# Side-chain preferences of a minibinder at a bacterial histidine kinase surface

A phenylalanine set in an arginine-rich helix is the most distinctive residue of this site on a bacterial histidine kinase. Beside it lie strands with exposed hydrophobic side chains and a second helical region bearing more arginines. The binder is an 85-residue helical minibinder.

Target sequence: MDEASIAAAILSGPDAIIAADRDGVVTFWNAGAQRIFGFTAEQAVGESLDLIIPERLRARHWAGWKQVMATGQSRYGTGDLLAVPALRQDGTRISVEFTIHPLRDENGDMAGFAATLRDVTARFEETRQLRRQLAALS

Starting binder sequence: SEREEKDELIDEIEELVENNPEAREKFEEVIRRIEKGEDVLEGFLPEELELLKKSVSFFELFGDDFLFLYYFDVNELEALLKRLQ

Nothing here is measured experimentally; structures and binding effects alike are computational predictions. Mutations always refer to the binder, and each variant is built on and compared with the baseline, the best design up to that point.

## The charged rim and the strand edge

In the E76Y variant, predicted recognition of the target is far poorer. Binder E76, in helix 5, forms salt bridges with target R128 and R131, whereas the tyrosine variant cannot be placed reliably on the target. A bulky ring may fit poorly beside these arginines.

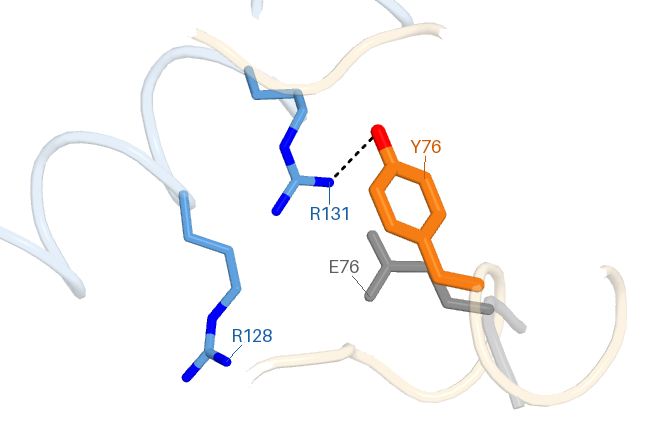
E76Y beside target R128 and R131, with the old side chain in gray, the new one in orange and target residues in blue. Only one of the repeated predictions is pictured each time, with dashes for its possible hydrogen bonds; the text counts only contacts that most of the models share.

With K54R, modelled binding holds about steady, and lysine is retained. Either side chain in helix 3 lies against target L81, L82 and A83, pairs with E97 and sits near the like-charged R123. The backbone hydrogen bond to target A83 also persists, so either long cation appears to serve.

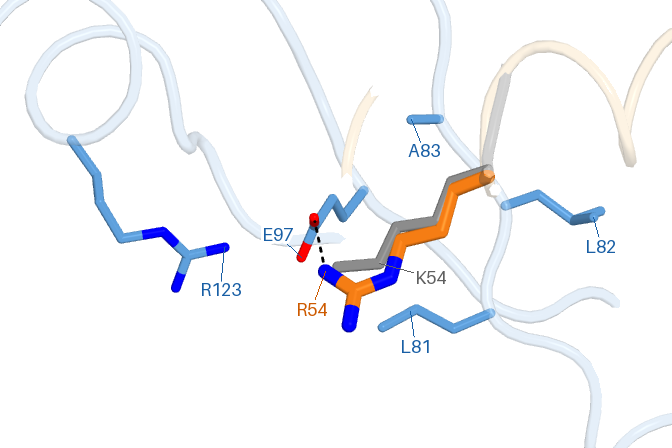
K54R among target L81, L82, A83, E97 and R123.

Carrying E14W and E60W, the binder is predicted to bind far worse than the baseline. Binder E14, in helix 1, ordinarily pairs with target R60, and binder E60, in helix 3, rests on target Y76. No dependable complex emerges with the tryptophans, so lost charge or added bulk at either position could be responsible.

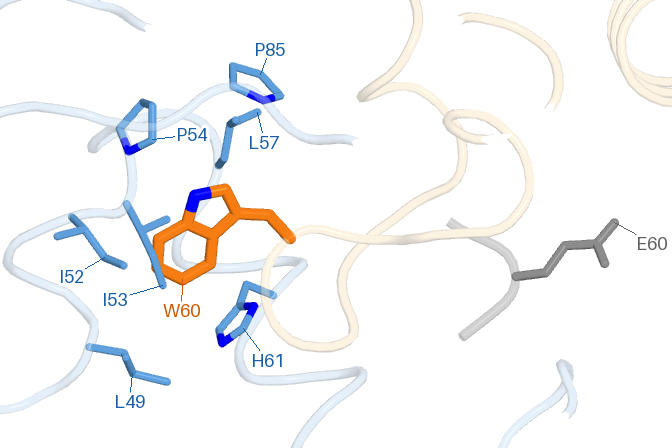
E60W, with the variant laid onto the earlier design's pose, shown with target residues including L57, H61 and P85.

The expected effect of V56M with D64E on affinity is detrimental. Neither residue at binder position 56 engages the target steadily. The longer acid at loop position 64 still touches target R60 but loses its salt bridge, while binder E18 gains one to that arginine. This exchange may be unfavorable, although the methionine cannot be excluded.

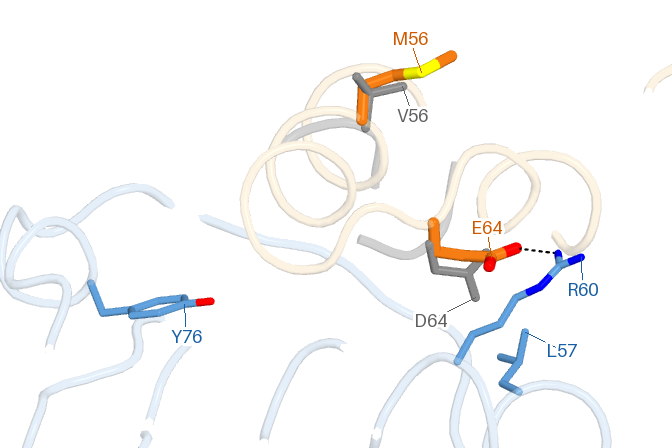
D64E and V56M with target L57, R60 and Y76.

Judged against the baseline, K54I with L61H confers greatly diminished predicted binding, with no convincing bound arrangement. Isoleucine cannot reproduce the lysine's salt bridge to target E97, and histidine puts a polar ring where leucine meets target S74 and I100. Either change could plausibly unseat helix 3.

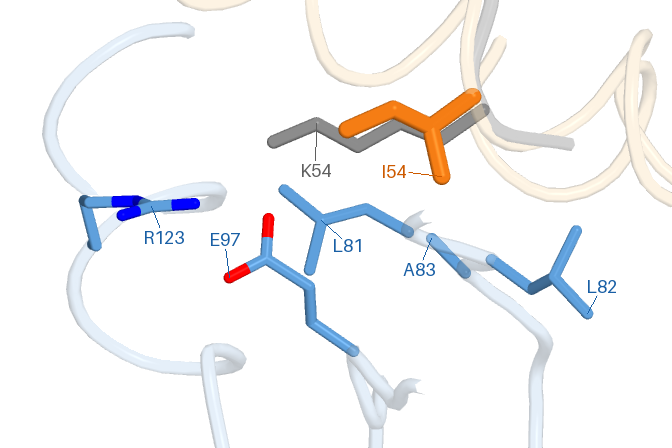
K54I with target L81, L82, A83, E97 and R123.

## The target helix around F124

In the variant combining E48D and L51Y, computed recognition is far poorer. In the baseline's helix 3, E48 lies along target F124 and T127 and bridges to R128 and R131, while binder L51 contacts target A83 and F124. The variant's placement is uncertain, but a shorter acid might fall short of the arginines, and tyrosine might crowd the leucine's space.

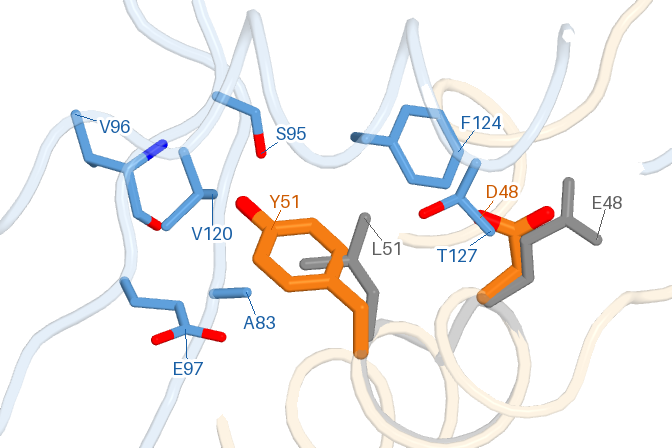
E48D and L51Y, laid onto the earlier design's pose, with target residues including A83, V120, F124 and T127.

With E48Y alone, predicted binding weakens sharply. Tyrosine still lies against target F124, T127 and R128, but both salt bridges disappear, as does the hydrogen bond from binder Y71 to target S95. Aromatic packing seems a poor substitute for a carboxylate on this positive surface.

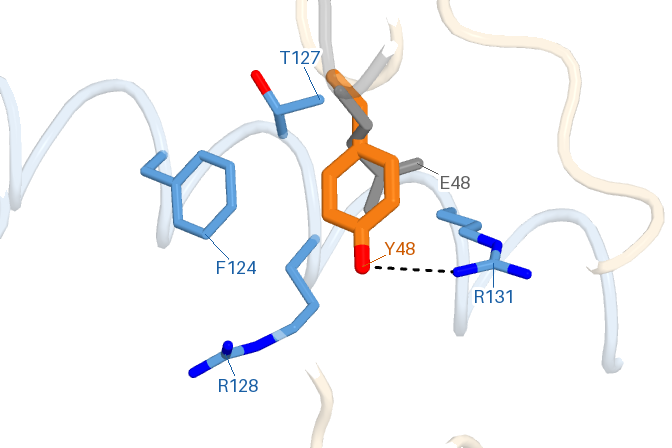
E48Y against target F124, T127, R128 and R131.

Carrying E47L and F59W in helix 3, the binder is expected to bind worse than the baseline. Leucine touches target T127 but gives up the glutamate's hydrogen bond to it and salt bridge to R123. Tryptophan finds no steady partner where phenylalanine grazes target Y76. Binder E60 gains a salt bridge to target R75 as binder D64 loses its own to target R60. Lost polar pairing is a plausible cause, though the mutations are not separated.

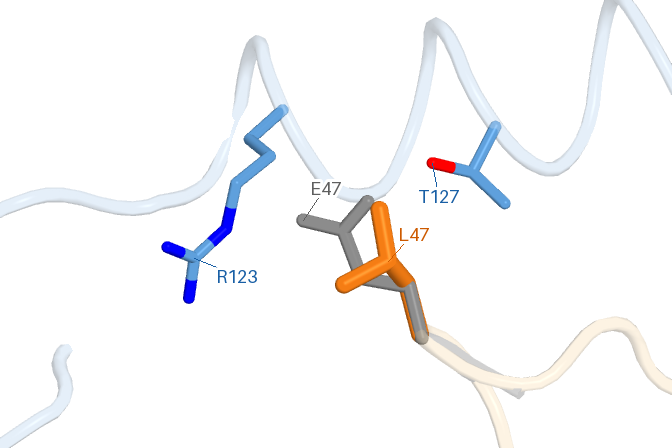
E47L beside target R123 and T127.

The predicted effect of E76G on affinity is strongly detrimental, and no trustworthy complex results. Glycine removes the side chain that reaches target R128 and R131 and may also loosen helix 5. Taken with E76Y, this suggests a preference for a medium-length polar residue.

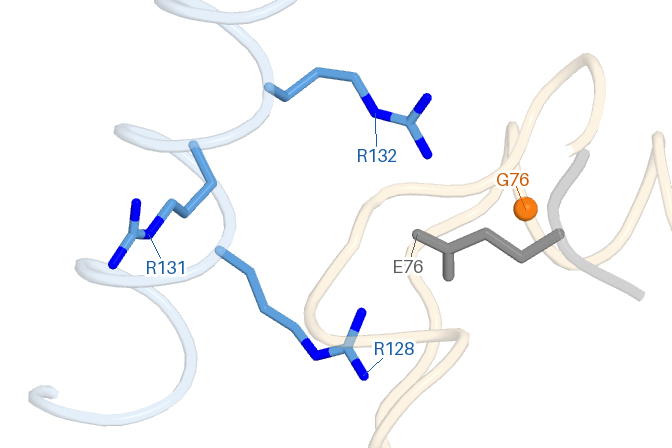
E76G near target R128, R131 and R132.

Relative to the baseline, L51M with Y71F confers improved modelled binding, and both mutations are carried forward. Flexible methionine keeps the contacts with target A83 and F124 and also reaches V120. Phenylalanine, in helix 4, gives up the tyrosine's hydrogen bonds to target S95 and the V84 backbone, but stays against V84, P85 and F124 and adds A83. Elsewhere, binder D7 gains a backbone hydrogen bond to target R56, and binder E48 loses its bridge to target R128. Fuller hydrophobic packing may outweigh the polar losses, but neither mutation can be credited alone.

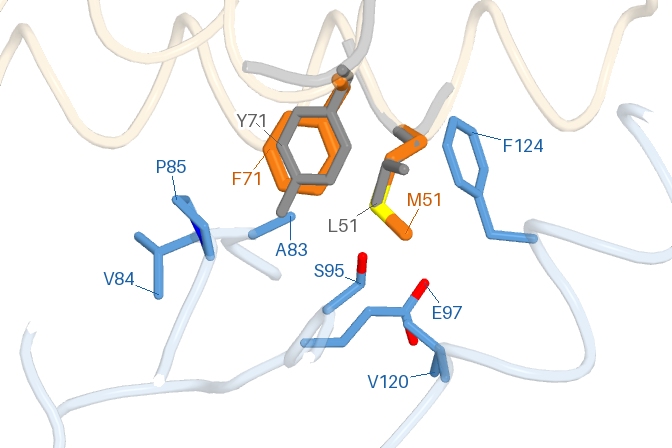
Y71F and L51M with target residues including A83, V84, P85, S95, V120 and F124.

## The strand face and its flanking arginines

In the F58Y variant, predicted recognition is essentially intact, and the baseline stands. The helix 3 ring remains on target V84 and F98, and its new hydroxyl hydrogen-bonds to target H61. Lost packing, including that of the ring on target L82 and binder M51 on target A83, may cancel the gain.

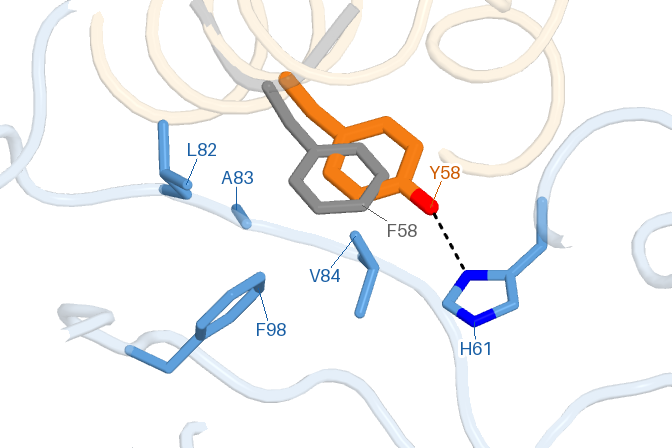
F58Y with target H61, L82, A83, V84 and F98.

With F72L, computed binding changes little, and the mutation is not kept. Either side chain in this binder loop only brushes target R128, so the ring probably contributes little to the interface.

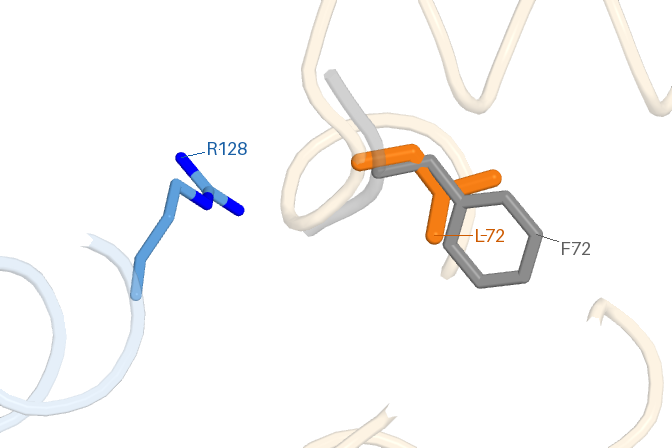
F72L beside target R128.

Carrying D7E and F44Y, the binder is predicted to bind worse than the baseline. Aspartate in helix 1 bridges to both target R56 and R93, whereas glutamate keeps only the R93 bridge. Tyrosine at loop position 44 makes fuller contact with target R131, but binder M51 leaves target A83. The shorter acid may sit better between the two arginines, although the tyrosine could share responsibility.

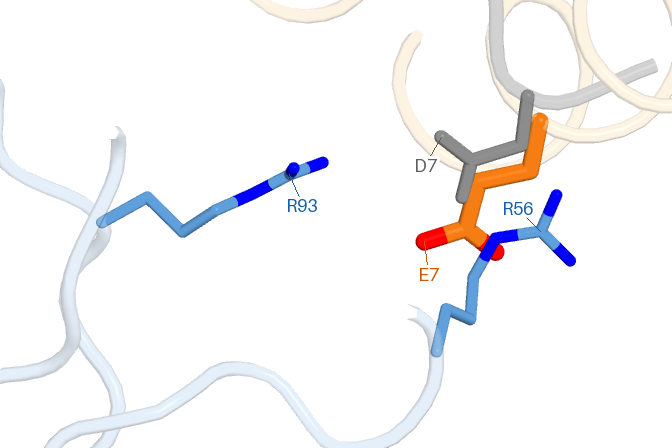
D7E with target R56 and R93.

The expected effect of S57R with E76Q on affinity is beneficial, and both join the baseline. Where serine in helix 3 hardly reaches target L82, arginine lies against it and hydrogen-bonds to the L81 backbone. Glutamine loses the salt bridge to target R131 and only skims it. The individual contributions are unresolved, but charge at binder position 76 is dispensable in this setting. Glutamine may preserve a size and helical preference that tyrosine and glycine lack.

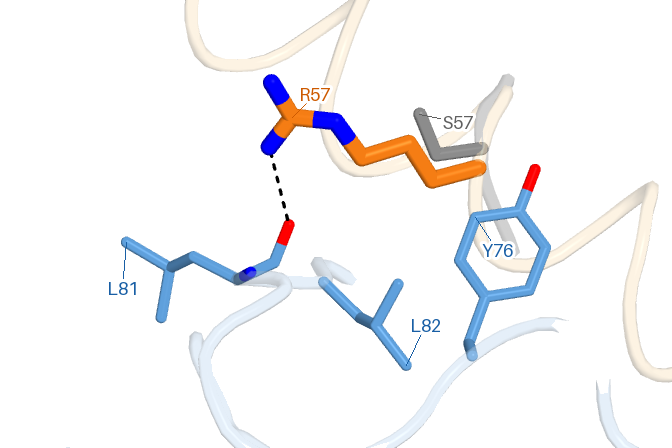
S57R with target Y76, L81 and L82.

Judged against this baseline, L67V confers improved predicted binding and is adopted. The smaller side chain in helix 4 keeps target V84 but loses P85, while binder S55 gains a hydrogen bond to the backbone of target A83. Less bulk may let neighboring helix 3 settle against the strand.

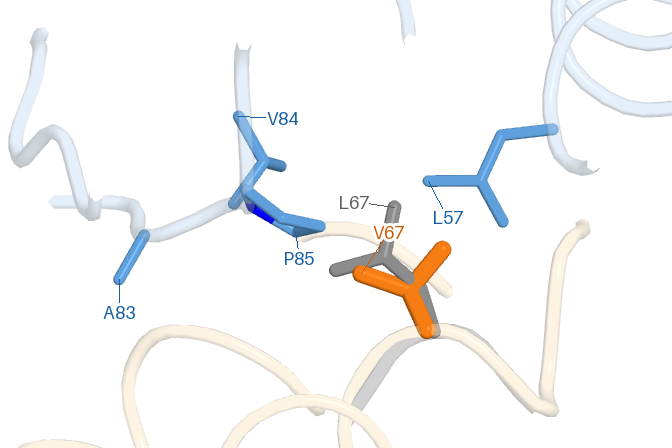
L67V with target L57, A83, V84 and P85.

In the variant combining D11E and F58Y, modelled recognition is about the same, and neither mutation is kept. Glutamate in helix 1 retains the salt bridge to target R56 and adds packing there, and tyrosine again bonds to target H61. These gains may be offset by the loss of two hydrogen bonds, from the binder D7 backbone to target R56 and from binder S55 to target A83.

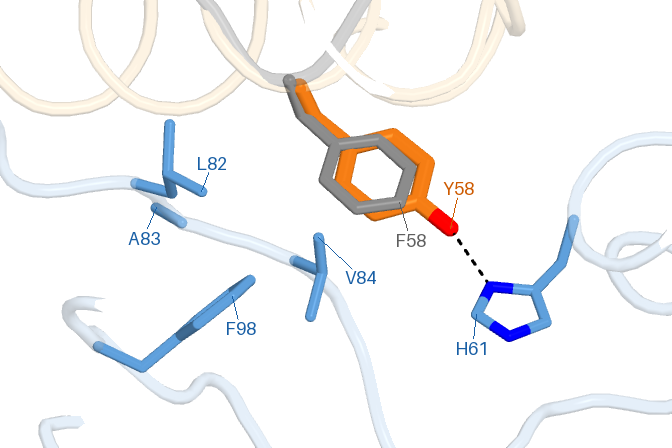
F58Y shown with target H61, L82, A83, V84 and F98.

## The interface as a whole

The best design carries L51M, S57R, L67V, Y71F and E76Q. It is predicted to bind far better than the starting design, with a confidently modelled interface.

Final binder sequence: SEREEKDELIDEIEELVENNPEAREKFEEVIRRIEKGEDVLEGFLPEELEMLKKSVRFFELFGDDFVFLYFFDVNQLEALLKRLQ

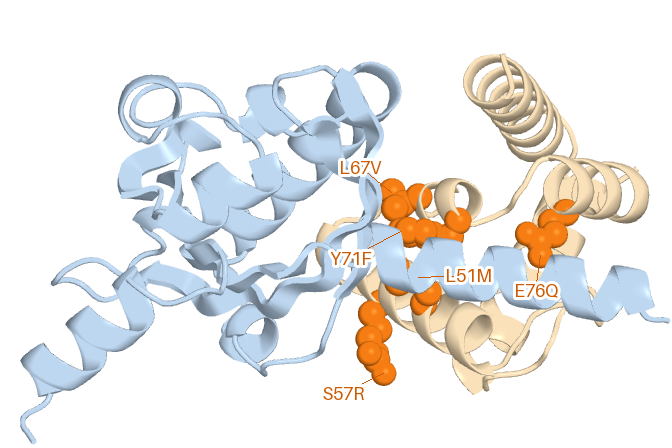
The whole final complex, with the target in pale blue, the binder in pale orange and side chains that differ from the start as orange spheres.

The predictions favor a hydrophobic center supplied by binder helices 3 and 4. Binder M51 and F71, favored as a pair, cover target A83 and F124, while an aromatic ring at binder position 58 and a compact valine at 67 meet target V84. Binder L61 and F62 extend this surface to target I100. Along the strand edge, the favored design has a long cation at position 54 facing target E97, with binder S55 and R57 bonding to the target backbone.

At the rim, the predictions favor keeping binder E48 against target R131. Evidence from paired mutations, which is less certain, also supports binder E47 against target R123 and a short acid at binder position 7 between target R56 and R93. Binder position 76 accommodates glutamate or, alongside S57R, glutamine. The changes to avoid are tyrosine or glycine there, aromatic replacement of the acids that face target arginines, and, more tentatively, changes in acid length at binder positions 7, 48 and 64.